The binder covered a patch on the bacterial endoribonuclease YbeY made of several strands, a helix beside them and a loop rich in acidic residues. Hydrophobic and aromatic side chains lay across the middle of the patch, with charged ones around them. Every structure and outcome described here was computed, not measured, so even plausible effects on binding remain predictions.

Target sequence: MSGVRIHNTVAGIRVPRARLTRLAEIVLHAQGIAKSVNLILVADSTMRQLNRRFRRQDKTTDVLSFAMDEDIDPLLGEIYISIPTAKRNAAGDGRKLDEELLQLFCHGLLHLTGTHHPNAKARAEMKRLEDQYLLHLEKSRKR

Starting binder sequence: NEKKRIPLSNLFDMLDDKVKELKKETKDKEEIIKRLDEFVEELIDNYEFKSEEEIEDLKFRAEIAILIFLN

A model of the two together, with the target as the first chain:
Amino acid sequence: MSGVRIHNTVAGIRVPRARLTRLAEIVLHAQGIAKSVNLILVADSTMRQLNRRFRRQDKTTDVLSFAMDEDIDPLLGEIYISIPTAKRNAAGDGRKLDEELLQLFCHGLLHLTGTHHPNAKARAEMKRLEDQYLLHLEKSRKR
Amino acid sequence: NEKKRIPLSNLFDMLDDKVKELKKETKDKEEIIKRLDEFVEELIDNYEFKSEEEIEDLKFRAEIAILIFLN
């Protein structure tokens, strides 16, 4: 059974919950993973604390993935995204916040699945998969 | 005298549920935090952890549970 729980700790934003949930379904199903994922949207101060405490392979200041390391754990991991940083990135690239959140979440999902599937760690392969999944999501929106 | 080892995500779920339970009992955020800290110590006393780092992860995740549910 796969799925996502989304928690937002940052006031004043609308979270694209349906699209984020659908993206996780697409990615986890394609990777053959029946585990769940938690997404937690946080402020910059929380992200800085996470970066000090949770040693992670993906060390960007905008997204952090905390993988559960035991097979018996029904959770694949937790993904944290800094909303203030995502807003700045989106503004700098001329993109909407929703699009940036989807891209960061996709990146975090692929990082978590690459931890369970180590042959998917290549940066170029990860980027191609990100683009493919985001395109899949866009094509499925009208349903 | 062996403590149980359970999935770390189950402990995270117990923290979330505890905060939800405490919210039903009181509106005093400081009391909720105090009781959650006590609950964290109970979990540390009753369950097996791989390392001190894992215990620190649990303690920090309790702070996250507060942010999620008392926001």

The starting design was a 71-residue minibinder. Its first helix and the loop leading into it lay against the target's Met68 to Leu75 stretch, while its third helix crossed the strands and reached the target helix bearing Arg53 and Phe54.

## Design 1: Leu67Arg

Leu67Arg was expected to improve binding over the starting design. Near the end of the binder's third helix, leucine had rested against the target's Thr9. Arginine instead reached the target helix, hydrogen bonding to Thr46 and Gln49, and the binder's Ile68 took up contact with Thr9. A polar side chain probably suited these polar neighbours better, although the new hydrogen bonds did not persist in later models. The mutation was carried forward.

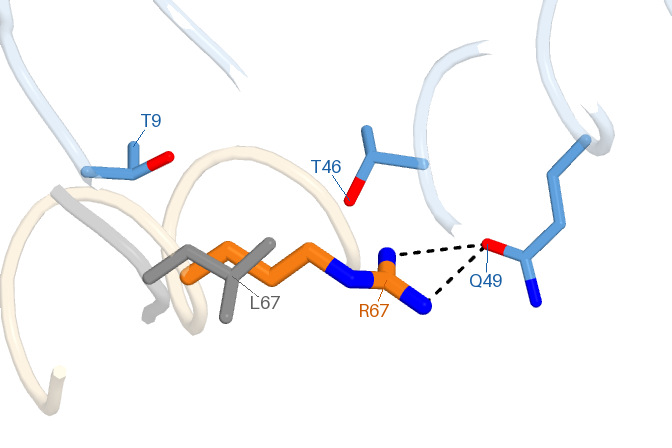
Leu67Arg, with the old side chain in gray, the new one in orange and the target's Thr9, Thr46 and Gln49 in blue. Throughout, dashed lines are the polar contacts of just the one model drawn; a bond that most other predictions lack is treated as absent in the text.

## Design 2: Asp57Trp

Consider Asp57Trp, which was predicted to bind better than the best design so far. In the third helix, aspartate had formed a salt bridge with the target's Arg53 and touched Phe66. Tryptophan gave up the bridge but spread across the target's Phe54, Phe66, Ala67, Met68 and Glu78. The likely reason for the gain was that a broad ring covered this largely hydrophobic surface better than a small, charged group could. Trp57 was kept alongside Arg67.

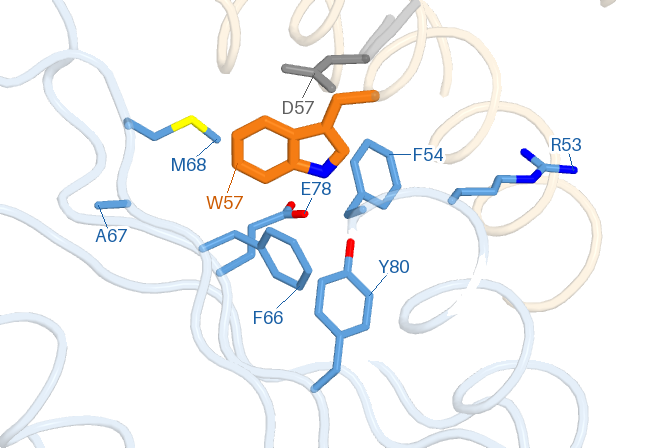
Asp57Trp among the target's Arg53, Phe54, Phe66, Ala67, Met68, Glu78 and Tyr80.

## Design 3: Glu54Arg

In silico, the Glu54Arg variant's affinity was on par with that of the best design so far. The third-helix glutamate had sat close to a like charge, the target's Asp69. Arginine formed a salt bridge with that aspartate and a hydrogen bond to the backbone of the target's Ala67. However, the binder's Lys50 lost its own bridge to Asp69, so one pairing may simply have replaced another. The mutation was set aside.

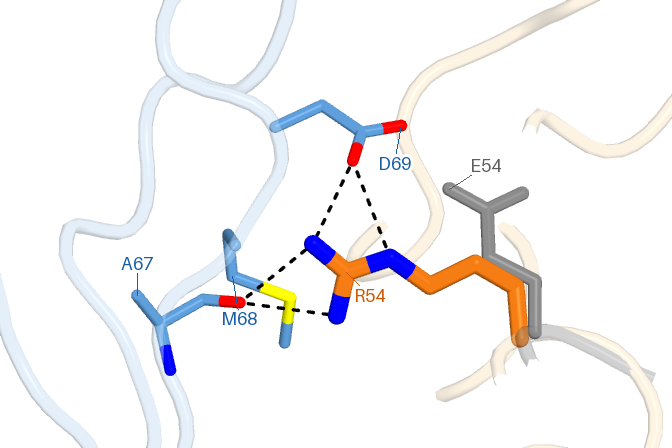
Glu54Arg beside the target's Ala67, Met68 and Asp69.

## Design 4: Glu63Trp, Ile64Phe and Arg67Tyr

Carrying Glu63Trp, Ile64Phe and Arg67Tyr, the binder was predicted to bind worse than the best design so far. Trp63 exchanged a salt bridge with the target's Arg53 for packing against Thr46 and Gln49. Ile64 had touched the target's Ile40 and Tyr80, whereas Phe64 met Thr9, Ile40, Val42 and Thr46. Tyr67 left the target's Thr9 and hydrogen bonded to Ser45. The binder's Asp13 also lost its bridge to the target's Arg5. Three large rings close together may have shifted the third helix, but no single mutation could be blamed, and all were dropped.

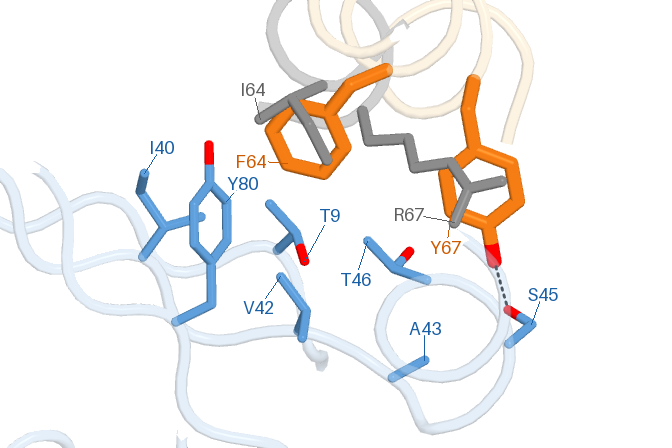
Ile64Phe and Arg67Tyr with the target's Thr9, Ile40, Val42, Ser45, Thr46 and Tyr80.

## Design 5: Ser9Thr

Introducing Ser9Thr brought a decline in predicted binding. In the first helix, both serine and threonine hydrogen bonded to the target's Asp73 through backbone and side chain, and both lay against Leu75. The contacts therefore did not explain the loss, though a branched side chain might have fitted less easily here. Serine stayed.

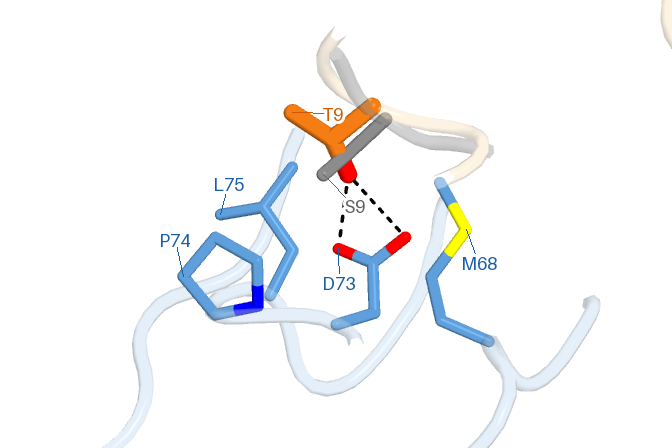
Ser9Thr near the target's Met68, Asp73, Pro74 and Leu75.

## Design 6: Arg67Gln

Arg67Gln seemed to leave the computed affinity intact. In the model of the best design so far, Arg67 simply leaned on the target's Thr9. Glutamine did the same and added a hydrogen bond to Thr46. This suggested that the position did not need a positive charge, and that a neutral polar group served equally well. Arginine remained in place.

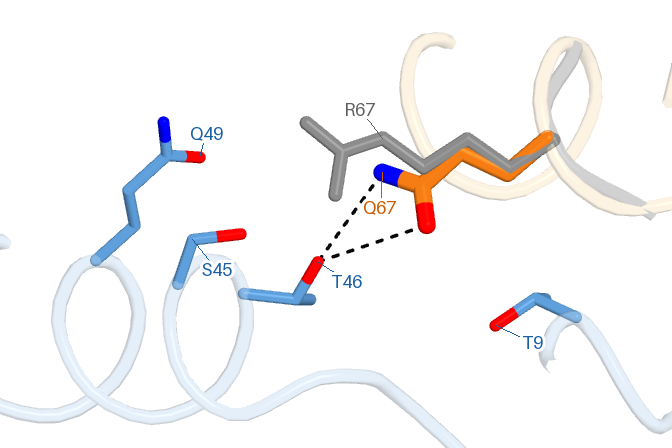
Arg67Gln with the target's Thr9, Ser45, Thr46 and Gln49.

## Design 7: Glu56Asp, Arg61Ile and Ile68Val

Together, Glu56Asp, Arg61Ile and Ile68Val were expected to weaken binding greatly. All three shortened side chains on the third helix. Asp56 still touched the target's Phe54 but lacked glutamate's salt bridge to Arg53. Ile61 only grazed the target's Glu78 and Tyr80, where arginine had paired with Glu78, and Val68 kept the contact with His7. The binder's Arg5 also moved from the target's Asp69 and Ile72 to Glu70. Lost charge pairs were a plausible cause, but each mutation's share was unknown. None was kept.

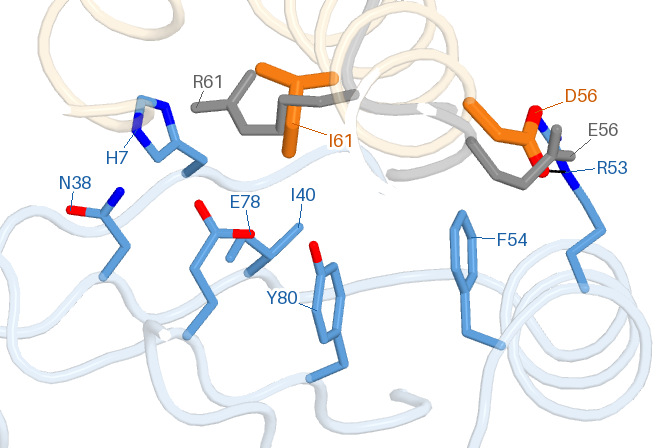
Arg61Ile and Glu56Asp with the target's His7, Ile40, Arg53, Phe54, Glu78 and Tyr80.

## Design 8: Arg61Asn

Taken alone, Arg61Asn came out worse in predicted binding than the best design so far. Asparagine could hydrogen bond to the target's Glu78, on a strand, but had no charge to replace arginine's salt bridge. The binder's Arg5 again left the target's Asp69 and Ile72 for Glu70. Glu78 appeared to need more than a polar neighbour, and Arg61 was retained.

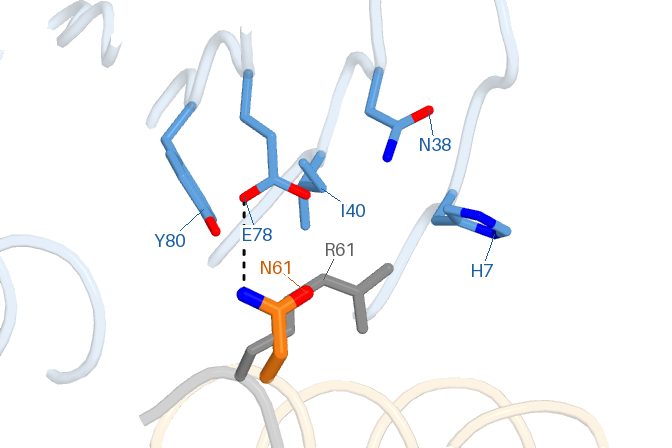
Arg61Asn facing the target's His7, Asn38, Ile40, Glu78 and Tyr80.

## Design 9: Glu53Arg

The Glu53Arg variant's computed affinity roughly matched that of the best design so far. Early in the third helix, glutamate had lain against the target's Phe54, while arginine only brushed Phe54, Phe66 and Ala67. Neither formed a salt bridge, which may be why reversing the charge mattered so little. Glutamate stayed.

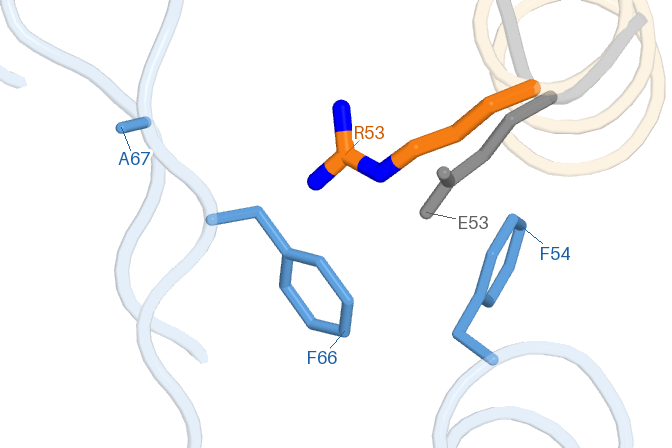
Glu53Arg next to the target's Phe54, Phe66 and Ala67.

## Design 10: Glu63Asp

With Glu63Asp, the binder was modelled to bind about as well as the best design so far. The shorter acid still reached from the third helix to the target's Arg53, preserving the salt bridge, and no other contact changed. The mutation was not adopted.

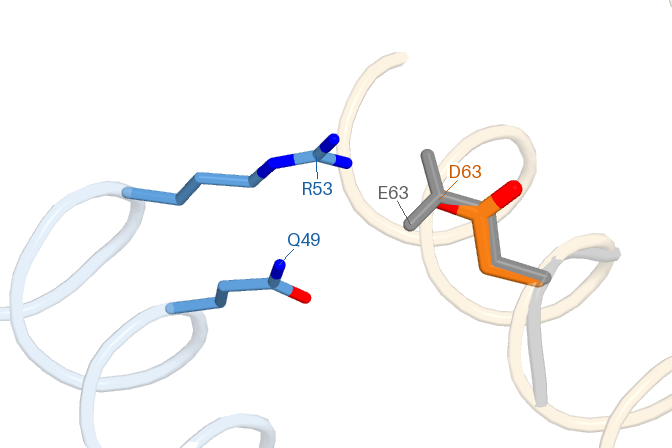
Glu63Asp with the target's Gln49 and Arg53.

## Design 11: Pro7Ser

Putting in Pro7Ser lowered the predicted affinity. Proline, in the loop before the first helix, had nestled against the target's Asp73 and Pro74. Serine touched Ile72 and Asp73 but not Pro74, and the binder's nearby Arg5 lost the target's Asp69 and Ile72. The proline ring probably supplied both a packing surface and the stiffness to hold this loop in position. Pro7 was retained.

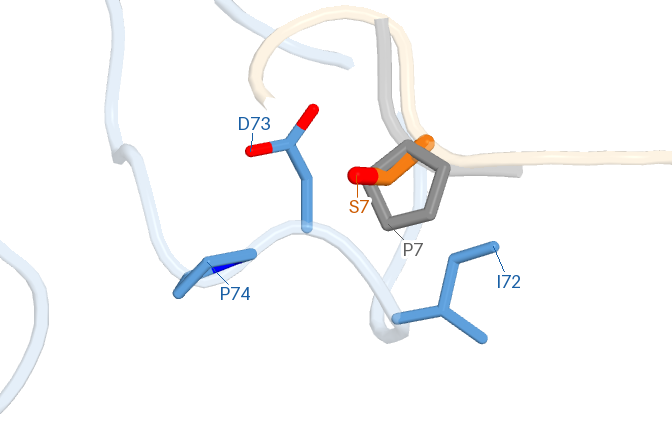
Pro7Ser against the target's Ile72, Asp73 and Pro74.

## Design 12: Glu63Lys

Glu63Lys appeared to leave predicted affinity where it was. It replaced the salt bridge to the target's Arg53 with two positive charges close together, which would ordinarily be unfavorable. The bridge evidently contributed little, perhaps because water screened the charges and lysine could bend away. Glu63 remained.

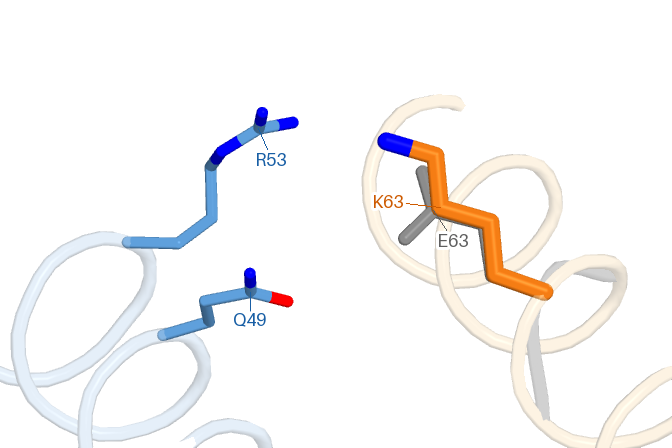
Glu63Lys with the target's Gln49 and Arg53.

## Design 13: Lys50Gln

Lys50Gln was expected to leave binding much as it was. From the loop before the third helix, lysine had formed a salt bridge with the target's Asp69, which glutamine scarcely reached. This bridge too looked dispensable, possibly because the binder's Arg5 also paired with Asp69. Lysine was kept.

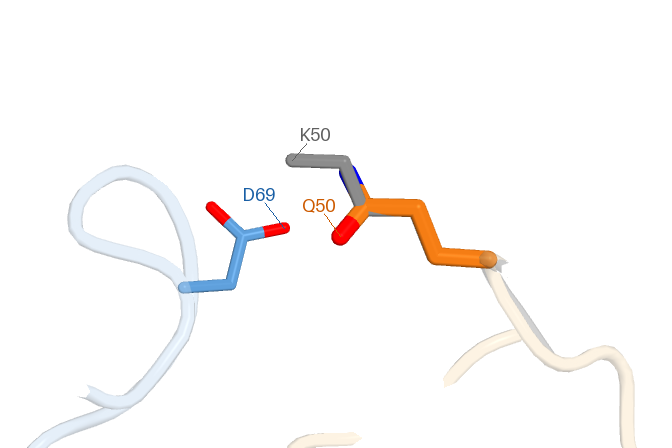
Lys50Gln near the target's Asp69.

## Design 14: Glu54Arg, Phe60Met and Arg67Glu

Next came Glu54Arg, Phe60Met and Arg67Glu, which together improved predicted binding over the best design so far. As in design 3, Arg54 replaced a like-charge approach with a salt bridge to the target's Asp69, displacing the binder's Lys50, and hydrogen bonded to the target's Ala67 backbone. Phe60 had touched the target's Thr46, Leu50, Arg53, Phe54 and Tyr80. The more flexible Met60 lay along Gln49, Leu50, Arg53 and Phe54, while the binder's Ile64 picked up Thr46. Glu67 rested on the target's Thr9, as arginine had.

The binder's Arg5 also gained a bridge to the target's Asp71, and Trp57 a hydrogen bond to Tyr80, but both had appeared with Glu54Arg alone, without benefit. The gain thus presumably required Met60, Glu67 or some combination of the mutations. All three were carried forward.

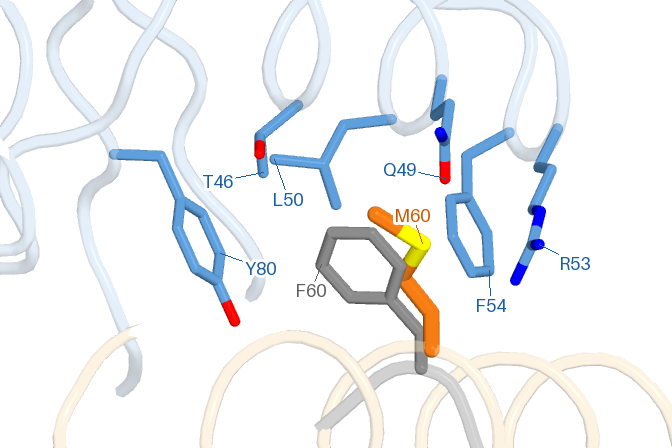
Phe60Met among the target's Thr46, Gln49, Leu50, Arg53, Phe54 and Tyr80.

## Design 15: Phe12Tyr

In silico, the Phe12Tyr variant's affinity fell below that of the best design so far. Both rings reached from the first helix to the target's Met68 and Glu78, but with tyrosine the binder's Arg5 lost Asp69, Asp71 and Ile72 on the target. The added hydroxyl may have been awkward to accommodate, nudging this end of the binder. Phenylalanine stayed.

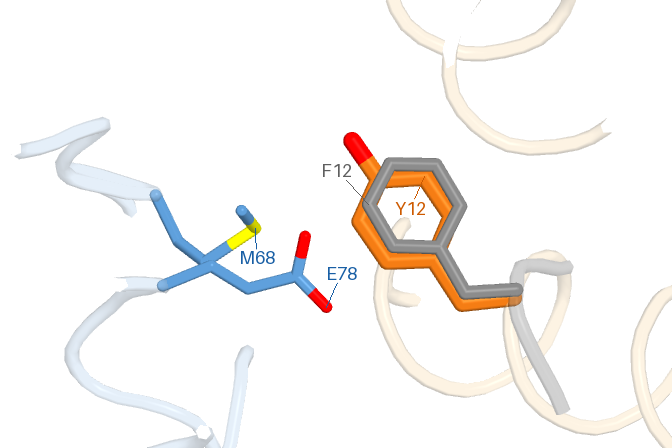
Phe12Tyr against the target's Met68 and Glu78.

## Design 16: Lys50Tyr

Carrying Lys50Tyr, the binder was predicted to bind less well than the best design so far. Lysine by then made only slight contact with the target's Asp69, and tyrosine made equally little with Glu70. The clearer change was in the binder's Arg5, which abandoned the target's Asp69, Asp71 and Ile72 for Glu70. Since glutamine had been tolerated earlier, the ring's bulk was a likelier cause than the missing charge. The mutation was dropped.

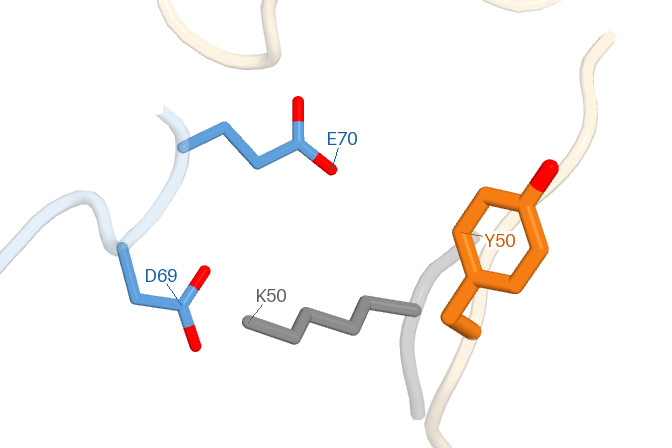
Lys50Tyr near the target's Asp69 and Glu70.

## Design 17: Phe69Ser

Introducing Phe69Ser produced no clear shift in predicted binding. At the end of the third helix, phenylalanine had only skimmed the target's His7, and serine made no lasting contact. The binder's Asn71 gained contacts with the target's Asn8 and Thr9, while Ile64 lost the target's Ile40. The ring seemed to add little to the interface, and the best design so far stood.

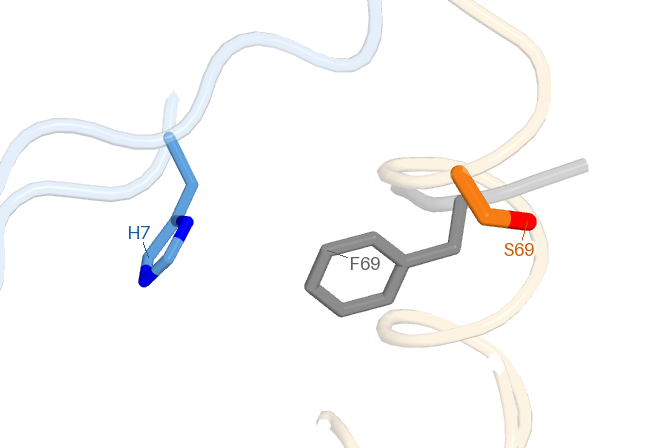
Phe69Ser near the target's His7.

## Design 18: Arg61His

Arg61His seemed to diminish the computed affinity. Arginine had lain against the target's Ile40 and paired with Glu78, whereas the shorter, usually neutral histidine hardly reached Glu78. The binder's Arg5 also lost its hold on the target's Asp69, Asp71 and Ile72. As with asparagine and isoleucine, the result suggested that this position needed reach and positive charge. Arg61 stayed.

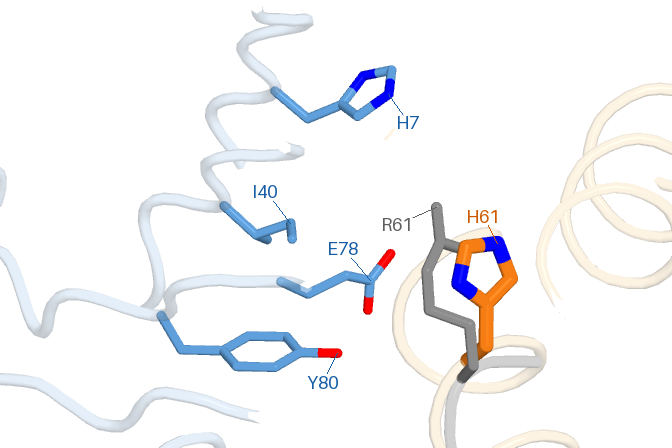
Arg61His with the target's His7, Ile40, Glu78 and Tyr80.

## The best design

Design 14 was the best overall. It differed from the start by Glu54Arg, Asp57Trp, Phe60Met and Leu67Glu, its predicted binding was far better, and its interface was modelled with confidence.

Final binder sequence: NEKKRIPLSNLFDMLDDKVKELKKETKDKEEIIKRLDEFVEELIDNYEFKSEERIEWLKMRAEIAIEIFLN

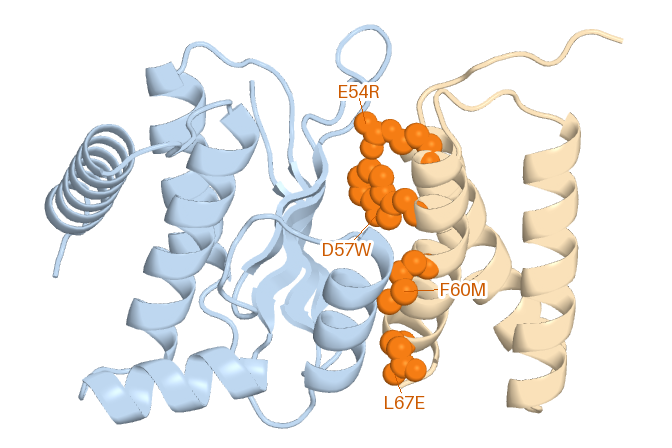
The whole final complex, with the target in pale blue, the binder in pale orange and the side chains that differ from the start as orange spheres.

## What the target wanted

On the third helix, the predictions favored tryptophan at binder position 57, covering the target's Phe54, Phe66 and Met68, and a long, positive arginine at 61, paired with Glu78. Met60 and Ile64 provided hydrophobic packing against the target's helix and strands, although neither position was varied alone. Polar side chains suited 67, while Arg54 complemented the target's Asp69 but helped only, if at all, in combination.

Near the binder's N-terminus, they favored proline at 7, serine at 9 and phenylalanine at 12, where even the small changes to threonine and tyrosine were predicted to cost affinity. The binder's Arg5 was never mutated, but every design in which it lost the target's Asp69 and Ile72 fared worse.

Binder positions 53, 63 and 69 tolerated the single substitutions tried, and the salt bridges from 50 and 63 appeared optional. The predictions argued against shorter, uncharged residues at 61, tyrosine at 50, and aromatic rings placed together at 63, 64 and 67.